# Fitting a helical minibinder to a bacterial transcriptional regulator

A binder at this site on a putative bacterial transcriptional regulator must accommodate several kinds of chemistry at once. The target presents aromatic rings (Tyr35, Tyr55, Phe71), acids (Glu51, Glu62) and bases (Arg63, Arg80, Lys81) near a loop made of Gln76, Gly77, Pro78 and Pro79. Covering the rings and prolines can exclude water favorably, but polar groups buried along the way need new partners.

The starting binder has 65 residues and meets the site with two helices. Each step alters the template, the best design so far, and is compared with it. All structures and outcomes come from a prediction model, and real binding may differ.

Target sequence: MPARSRDETRGSQLLKGVLDMLLLALIAEQPRYGYQMVEELGRRGLHLVSEGSIYPVLARLERAGYVQGYFEPSPQGPPRKYYRTLPHGQQVLHRWVDEWHRFARGVDAVVAGQPAVGTAVPASGRGDSAPDPAIAFRGGVSR

Starting binder: DELTEDEFDEIFDALEAEYDLLMRLARRAGGGRIARRLRRMARRVRRAMQRLVRDYQAQRARRAQ

Backbone model:
């Protein structure tokens, strides 16, 4: 059986390294079951190579006491195991997000070669801060 | 024949993934015989999931008494 190249994208390897933080964050937004989280990651541009890869991560989050699983009956579909955050999970999420931001800033500084690139975004000073006067302009569009 | 929590989770996760796959394939197949067969298979998986959860909850309730 030919193996699909799971290492074709660097993005899927990066996603694996932060998947616990991402799932915890999605659960903190609102209670969710596993497949909802797969769909939501995809909607946000984060595509899992294997959708089943989230379940070991969810089990780990639950064993650590960060989330709690519970079942909801469904008249039209299967029972679903939802997860909700626990107070300790909320505290851990805040710490993980802070660590991520520090890590990401470091990565950006190395990749950009200089740390000061971020000042270009808020100061679009080359932009049209002063609207052109109402001077009609005979430019190259010619009439 | 009691299940550990890990065993229950493993079986449930596998069934949930299978259900979602079958339903996705049925939607892609449209309205023909293939789609109807896939939905029938998905309903059998759903029933297995319902039984599994019910039996496990009963197991947990007996152990709590």
């Amino acid at each position: 059986m030919p193996a699909r190249s799971r290492d074709e994208t660097r993005g899927s390897q990066l996603l694996k390294g932060v998947l616990d933080m991402l799932l915890l964050a999605l659960i903190a937004e609102q209670p969710r079951y596993g497949y909802q989280m797969v769909e939501e990651l995809g909607r946000r541009g984060l595509h899992l190579v294997s959708e089943g890869s989230i379940y070991p991560v969810l089990a780990r989050l639950e064993r650590a006491g960060y989330v709690q699983g519970y079942f909801e009956p469904s008249p039209q579909g299967p029972p679903r195991k939802y997860y909700r955050t626990l107070p300790h999970g909320q505290q851990v999420l805040h710490r993980w997000v802070d660590e991520w931001h520090r890590f990401a800033r470091g990565v950006d500084a190395v990749v950009a070669g200089q740390p000061a690139v971020g000042t270009a975004v808020p100061a679009s000073g080359r932009g049209d801060s002063a609207p052109d006067p109402a001077i009609a302009f005979r430019g190259g569009v010619s009439r | 024949d009691e299940l550990t929590e890990d065993e229950f989770d493993e079986i449930f996760d596998a069934l949930e993934a299978e259900y979602d796959l079958l339903m996705r394939l049925a939607r892609r197949a449209g309205g023909g015989r293939i789609a109807r067969r896939l939905r029938r298979m998905a309903r059998r998986v759903r029933r297995a999931m319902q039984r599994l959860v019910r039996d496990y909850q009963a197991q947990r309730a007996r152990r709590a008494q």

## Step 1. Positions 16 and 46

The binder's glutamate 16 changes to methionine and arginine 46 to leucine. Glu16, on the first helix, forms a salt bridge with target Arg80. Arg46, on the second, hydrogen-bonds to the backbone of target Gln76 and rests against Gly77 and Pro78.

Predicted binding is much weaker, and no reliable complex emerges. Hydrophobic side chains cannot supply these polar interactions, though either change could be responsible.

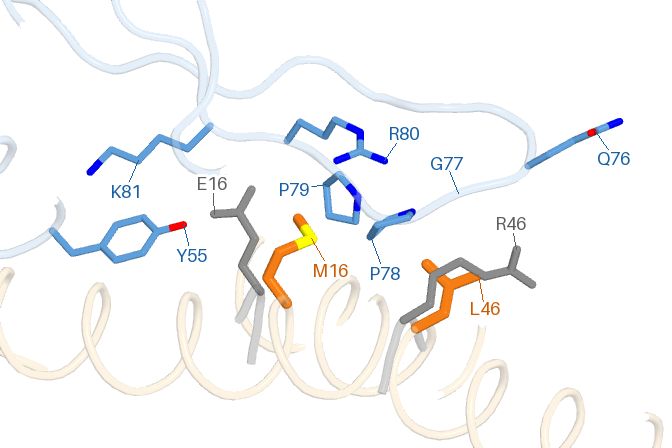
Glutamate 16 to methionine and arginine 46 to leucine, with old side chains gray, new ones orange, and target residues including Pro78 and Arg80 blue. These views use one predicted model apiece and draw its polar contacts as dashes; the discussion ignores those that don't recur across predictions.

## Step 2. Position 24

Arginine 24, on the first helix, changes to phenylalanine. The arginine hydrogen-bonds to target Tyr35 and pairs with Glu51.

Computed binding goes down. Phe24 finds no consistent partner, so the change probably surrenders polar contacts without compensation.

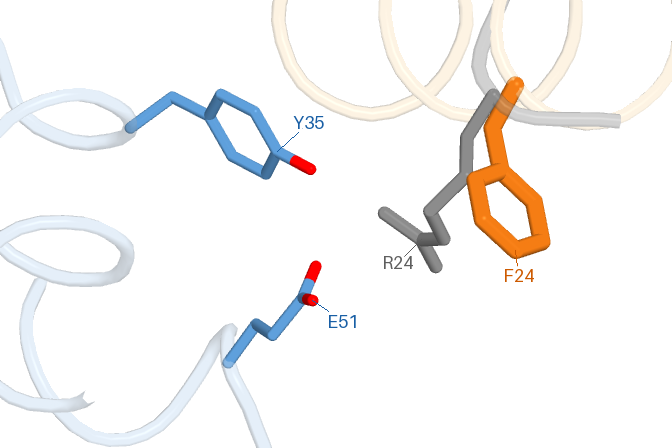
Arginine 24 to phenylalanine, beside target Tyr35 and Glu51.

## Step 3. Positions 20 and 24

Aspartate 20 changes to threonine and arginine 24 to histidine. Asp20 lies against target Tyr35 and pairs with Arg80, while Arg24, a helical turn away, engages Tyr35 and Glu51.

The combination is predicted to be severely damaging, and the binder's placement becomes uncertain. Removing neighboring salt bridges together may leave this end of the helix poorly anchored.

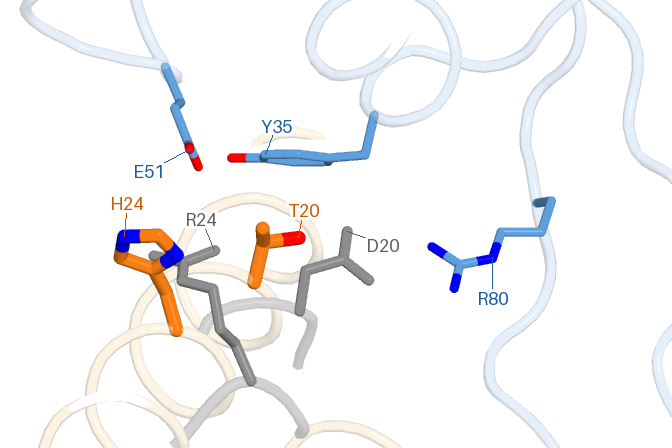
Aspartate 20 to threonine and arginine 24 to histidine, near target Tyr35, Glu51 and Arg80.

## Step 4. Positions 16 and 46

Glutamate 16, the partner of target Arg80, changes to lysine. Arginine 46, which lies along the target loop, changes to histidine.

The variant is predicted to bind far more weakly, with no dependable binding geometry. Lys16 could be repelled by target Arg80, but its effect cannot be separated from that of His46.

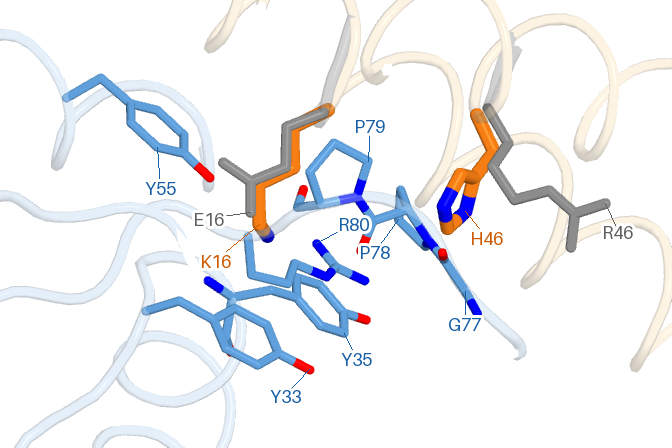
Glutamate 16 to lysine and arginine 46 to histidine, overlaid on the template's pose near target Pro78 and Arg80.

## Step 5. Positions 12, 13, 20 and 57

The changes are phenylalanine 12 to glutamine, aspartate 13 to asparagine, aspartate 20 to tyrosine and glutamine 57 to lysine. Phe12 nestles among target Phe71, Pro79, Arg80 and Lys81. Asp13 touches target Tyr55, Asp20 meets Tyr35 and Arg80, and Gln57 grazes Phe71.

Predicted binding is weaker. On the target, Gln12 reaches only Phe71, Asn13 keeps Tyr55, Tyr20 meets Tyr33 and Tyr35, and Lys57 holds nothing steadily. The binder's Glu16 trades its salt bridge for a hydrogen bond to target Tyr55. Reduced packing at position 12 is one plausible cost.

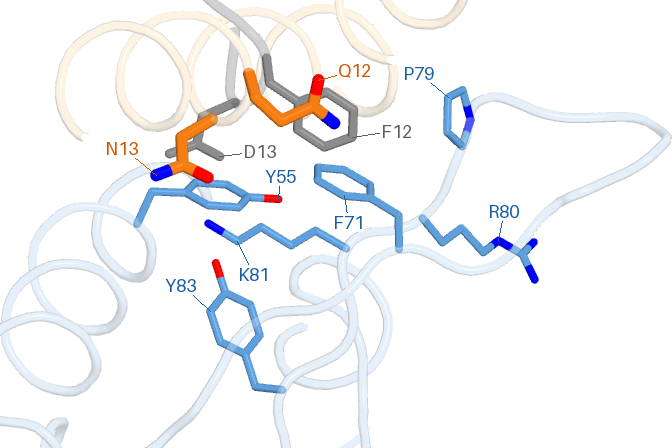
Phenylalanine 12 to glutamine and aspartate 13 to asparagine, near target Tyr55, Phe71 and Lys81.

## Step 6. Position 46

Arginine 46 alone changes to histidine, at its contact with target Gln76, Gly77 and Pro78.

Computed binding falls sharply. His46 still touches target Gly77 and Pro78, and its hydrogen bond moves from the Gln76 backbone to that of Gly77. This modest shift does not explain so large a loss, but histidine alone could account for much of step 4.

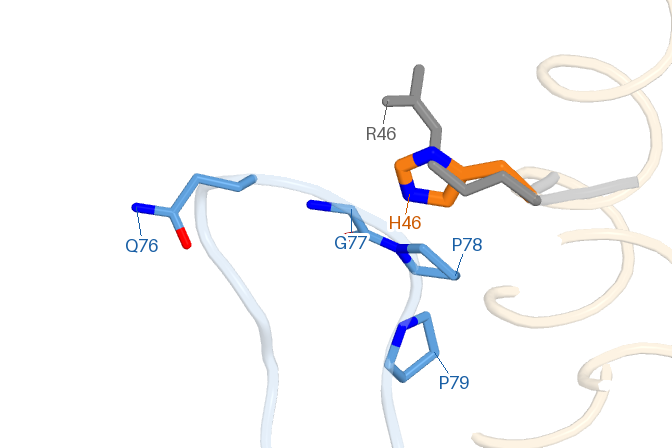
Arginine 46 to histidine, against the target loop from Gln76 to Pro79.

## Step 7. Positions 8, 12, 24 and 46

Phenylalanine 8 changes to alanine, phenylalanine 12 to tyrosine, arginine 24 to tyrosine and arginine 46 to leucine. The phenylalanines both cover target Phe71, Arg24 engages Tyr35 and Glu51, and Arg46 holds the loop.

Predicted binding is far weaker, and no trustworthy arrangement is found. Alanine offers little surface for covering a ring, but with changes spread across the interface, none can be singled out.

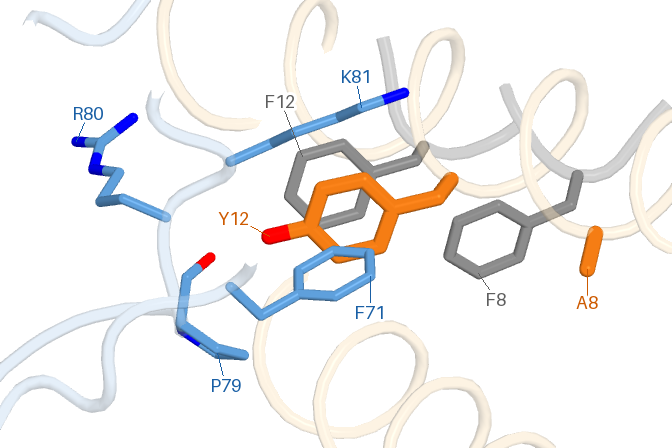
Phenylalanine 8 to alanine and phenylalanine 12 to tyrosine, near target Phe71, Pro79 and Lys81.

## Step 8. Position 16

Glutamate 16, paired with target Arg80, changes to glutamine, which is similar in size but neutral.

The change is predicted to be damaging. Gln16 lies against target Tyr55 instead, and the binder's Phe12 also loses touch with Arg80. In this template, the salt bridge appears to be worth more than the packing that replaces it.

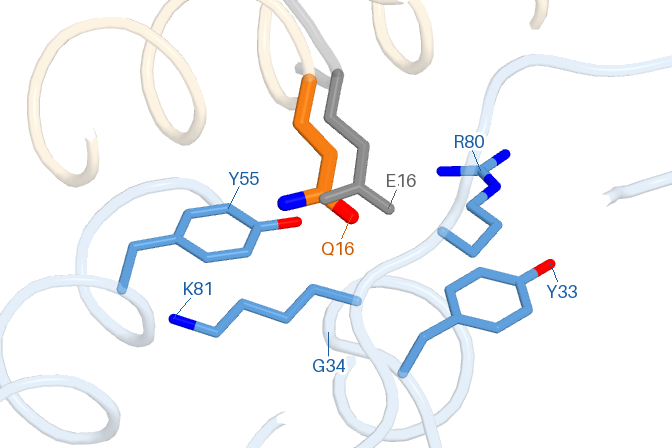
Glutamate 16 to glutamine, near target Tyr55 and Arg80.

## Step 9. Positions 12 and 24

Phenylalanine 12 changes to histidine and arginine 24 to tyrosine. Phe12 sits between target Phe71 and the Pro79 to Lys81 segment, and Arg24 binds Tyr35 and Glu51.

The pair is predicted to be tolerated, with binding about level, and the template stays. His12 touches target Phe71 and Arg80 and hydrogen-bonds to the Pro79 backbone, while Tyr24 has no lasting contact. A ring able to hydrogen-bond at position 12 may offset a loss at 24.

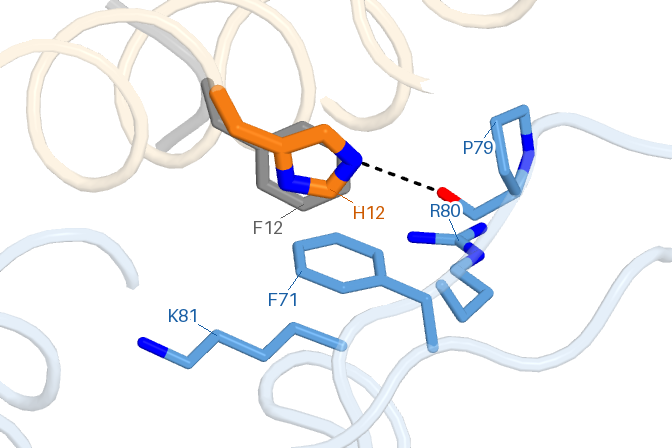
Phenylalanine 12 to histidine, among target Phe71, Pro79, Arg80 and Lys81.

## Step 10. Position 13

Aspartate 13, which rests on target Tyr55, changes to serine.

Computed binding goes up, and Ser13 enters the template. It touches the same tyrosine, so contacts alone do not explain the gain. A small neutral group may be cheaper to strip of water than a carboxylate with no salt-bridge partner.

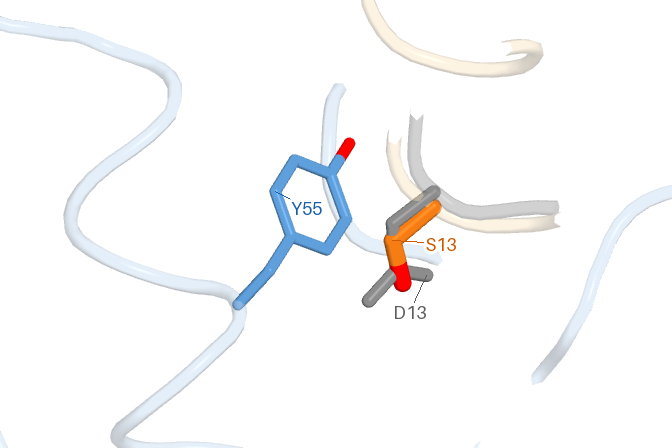
Aspartate 13 to serine, against target Tyr55.

## Step 11. Positions 5, 12, 17 and 20

Glutamate 5 changes to tyrosine, phenylalanine 12 to tyrosine, alanine 17 to isoleucine and aspartate 20 to histidine. Glu5 sits near the like-charged target Glu62, and Phe12 lies between Phe71 and Pro79 to Lys81. Ala17 scarcely reaches target Tyr55, and Asp20 contacts Tyr35 and Arg80.

The variant is predicted to bind more tightly, and all four changes are carried forward. Tyr5 hydrogen-bonds to target Glu62 and Lys81. Tyr12 packs against target Phe71 and Lys81 and hydrogen-bonds to the backbone at Pro79 and Lys81. Ile17 covers target Gly52 and Tyr55, and His20 stays on Tyr35.

The binder's Glu16 leaves target Arg80 and hydrogen-bonds to Tyr55 and the Tyr35 backbone. Relieved repulsion, added packing and new hydrogen bonds probably outweigh the lost salt bridges, though their shares are unknown.

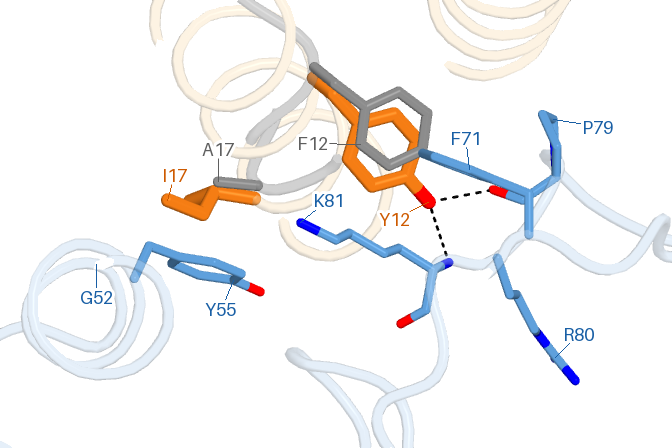
Phenylalanine 12 to tyrosine and alanine 17 to isoleucine, near target Gly52, Tyr55, Phe71 and Lys81.

## Step 12. Position 12

Tyrosine 12 changes to methionine. The tyrosine joins packing on target Phe71 and Lys81 with hydrogen bonds to the target backbone.

Predicted binding is much weaker. Met12 retains only target Phe71, and the binder's Glu16 stops packing against Tyr35. Hydrophobicity alone seems insufficient where a rigid ring can also present a hydroxyl to the backbone.

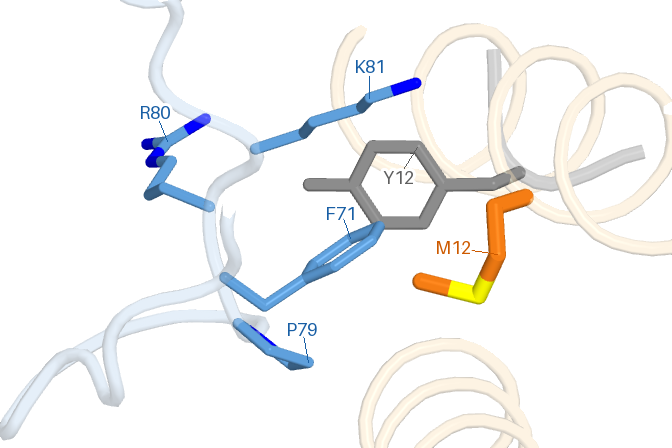
Tyrosine 12 to methionine, among target Phe71, Pro79, Arg80 and Lys81.

## Step 13. Position 17

Isoleucine 17, which covers target Gly52 and Tyr55, changes to lysine.

Computed binding goes down. Lys17 merely brushes target Gly52, and the binder's Glu16 loses Tyr35. Glycine leaves a helix surface exposed, and a branched hydrocarbon probably fits there better than a flexible, charged chain.

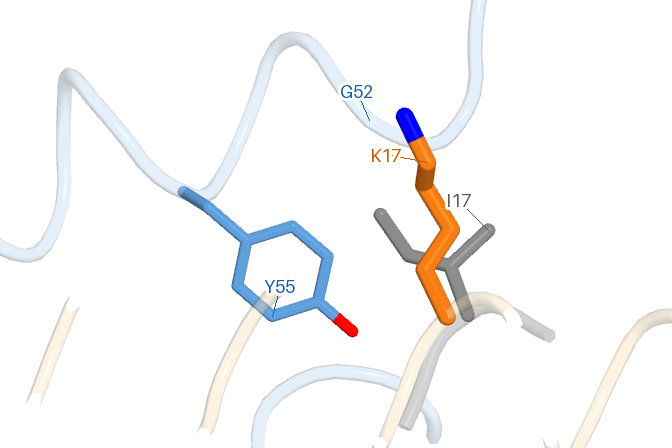
Isoleucine 17 to lysine, beside target Gly52 and Tyr55.

## Step 14. Positions 13 and 16

Serine 13 changes back to aspartate, and glutamate 16 to aspartate. Both old residues touch target Tyr55, and Glu16 also reaches Tyr35.

The pair is predicted to be damaging. Asp13 still meets target Tyr55, and the shorter Asp16 keeps only a hydrogen bond to that tyrosine. Lost reach may matter, but undoing step 10 could also explain the decline.

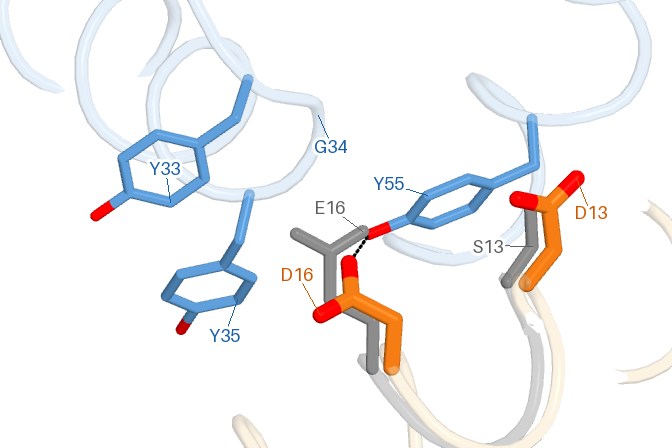
Serine 13 to aspartate and glutamate 16 to aspartate, near target Tyr35 and Tyr55.

## Step 15. Positions 6, 9, 20 and 46

The changes are aspartate 6 to arginine, aspartate 9 to proline, histidine 20 to leucine and arginine 46 to lysine. In this template, Asp6 skims target Arg63, Asp9 pairs with Lys81 near Glu62, His20 touches Tyr35, and Arg46 rests on Gly77 and Pro78.

Computed binding drops steeply, leaving no credible placement. Proline removes a salt bridge and may distort the first helix, and Arg6 may repel target Arg63, but neither effect is isolated.

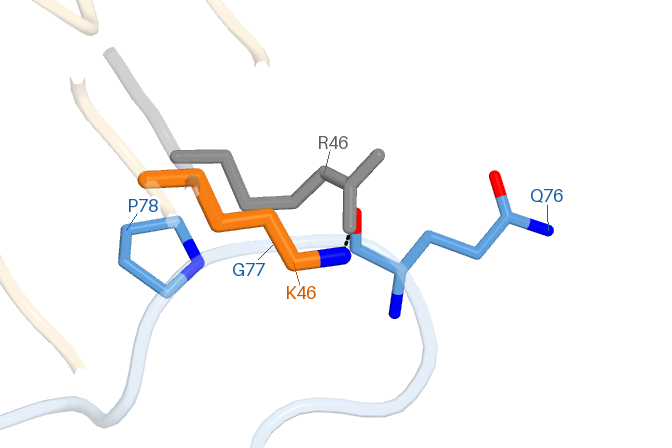
Arginine 46 to lysine, beside target Gln76, Gly77 and Pro78.

## Step 16. Position 13

Serine 13, lying against target Tyr55, changes to tyrosine.

The variant is predicted to bind more weakly. Tyr13 keeps target Tyr55 and adds a hydrogen bond to Tyr83. However, the binder's Glu16 loses its Tyr35 backbone bond and Tyr55 packing, and Ile17 leaves Gly52. The bulky ring probably pushes its neighbors off the target.

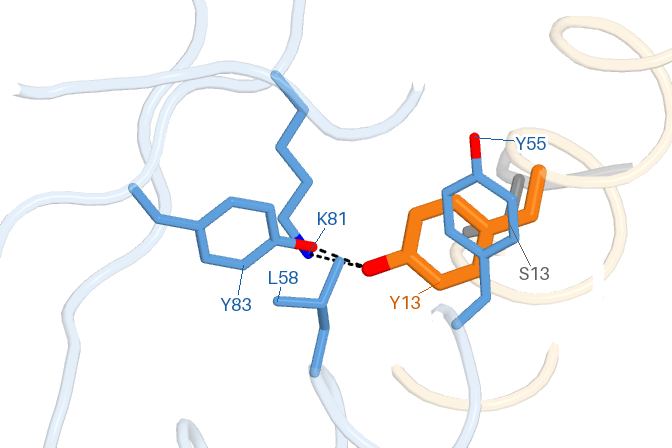
Serine 13 to tyrosine, near target Tyr55 and Tyr83.

## Step 17. Positions 16 and 46

Glutamate 16 and arginine 46 each change to serine. Glu16 packs and hydrogen-bonds at target Tyr35 and Tyr55, while Arg46 lies on Gly77 and Pro78.

The pair is predicted to be advantageous and joins the template. Ser16 hydrogen-bonds to target Glu51 and Tyr55, and Ser46 touches Pro78. The binder's Ile17 and His20 now contact target Glu51, His20 with a hydrogen bond, while Arg24 releases Tyr35 and Glu51. Smaller side chains may let the first helix settle around that glutamate, although neither serine is tested alone.

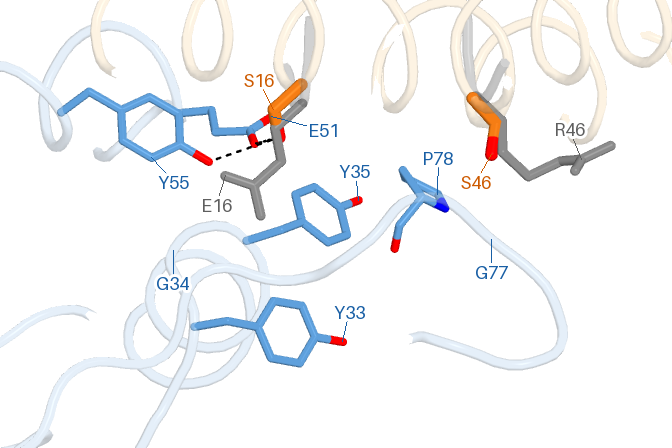
Glutamate 16 to serine and arginine 46 to serine, near target Glu51, Tyr55 and Pro78.

## Step 18. Position 19

Tyrosine 19, which lies against target Pro78, changes to isoleucine.

Predicted binding is far weaker, so the template is kept. Ile19 hardly reaches target Pro78, and the binder's Ser46 loses that contact as Gln50 moves onto Gly77 and Pro78. A flat aromatic face probably supports the proline ring in a way that a shorter, branched chain cannot.

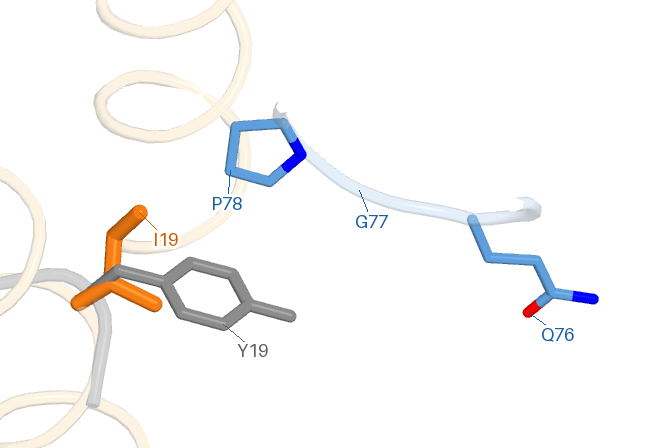
Tyrosine 19 to isoleucine, beside target Gln76, Gly77 and Pro78.

## What the target asks of a binder

The best design is the template from step 17, carrying Tyr5, Tyr12, Ser13, Ser16, Ile17, His20 and Ser46. Its interface is modelled with confidence, and its predicted binding is far stronger than the starting binder's.

Final binder: DELTYDEFDEIYSALSIEYHLLMRLARRAGGGRIARRLRRMARRVSRAMQRLVRDYQAQRARRAQ

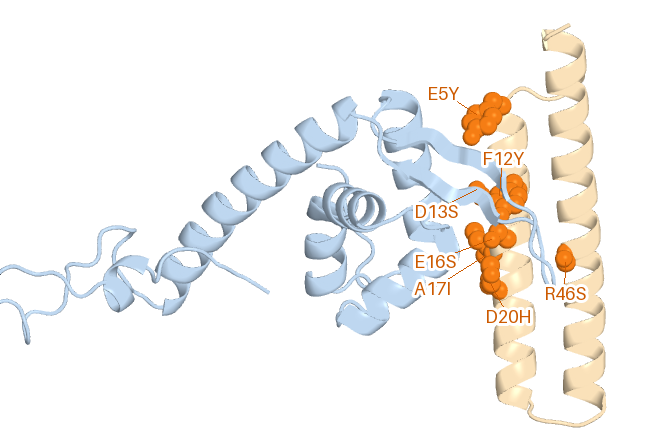
The final complex, with the target pale blue, the binder pale orange and side chains that differ from the start as orange spheres.

The predictions favor aromatic rings at binder positions 12 and 19, the former presenting a hydroxyl to the target backbone and the latter covering target Pro78. Around target Tyr55, they favor a small neutral residue at 13 and a branched hydrophobe at 17. Tyr5, Ser16 and His20 supply hydrogen bonds to the target's acids, but these, like Ser46, are supported only in combination.

The binder's Phe8, Met49, Gln50 and Val53 complete the packing over target Phe71, Pro78 and Pro79, and Asp9 pairs with Lys81, though none is tested individually.

The predictions disfavor methionine at 12, aspartate or tyrosine at 13, lysine at 17, isoleucine at 19 and histidine at 46. They also caution against removing a salt bridge without compensation. The starting bridges at positions 16, 20 and 24 all disappear from the best design, but they give way to close packing and new hydrogen bonds.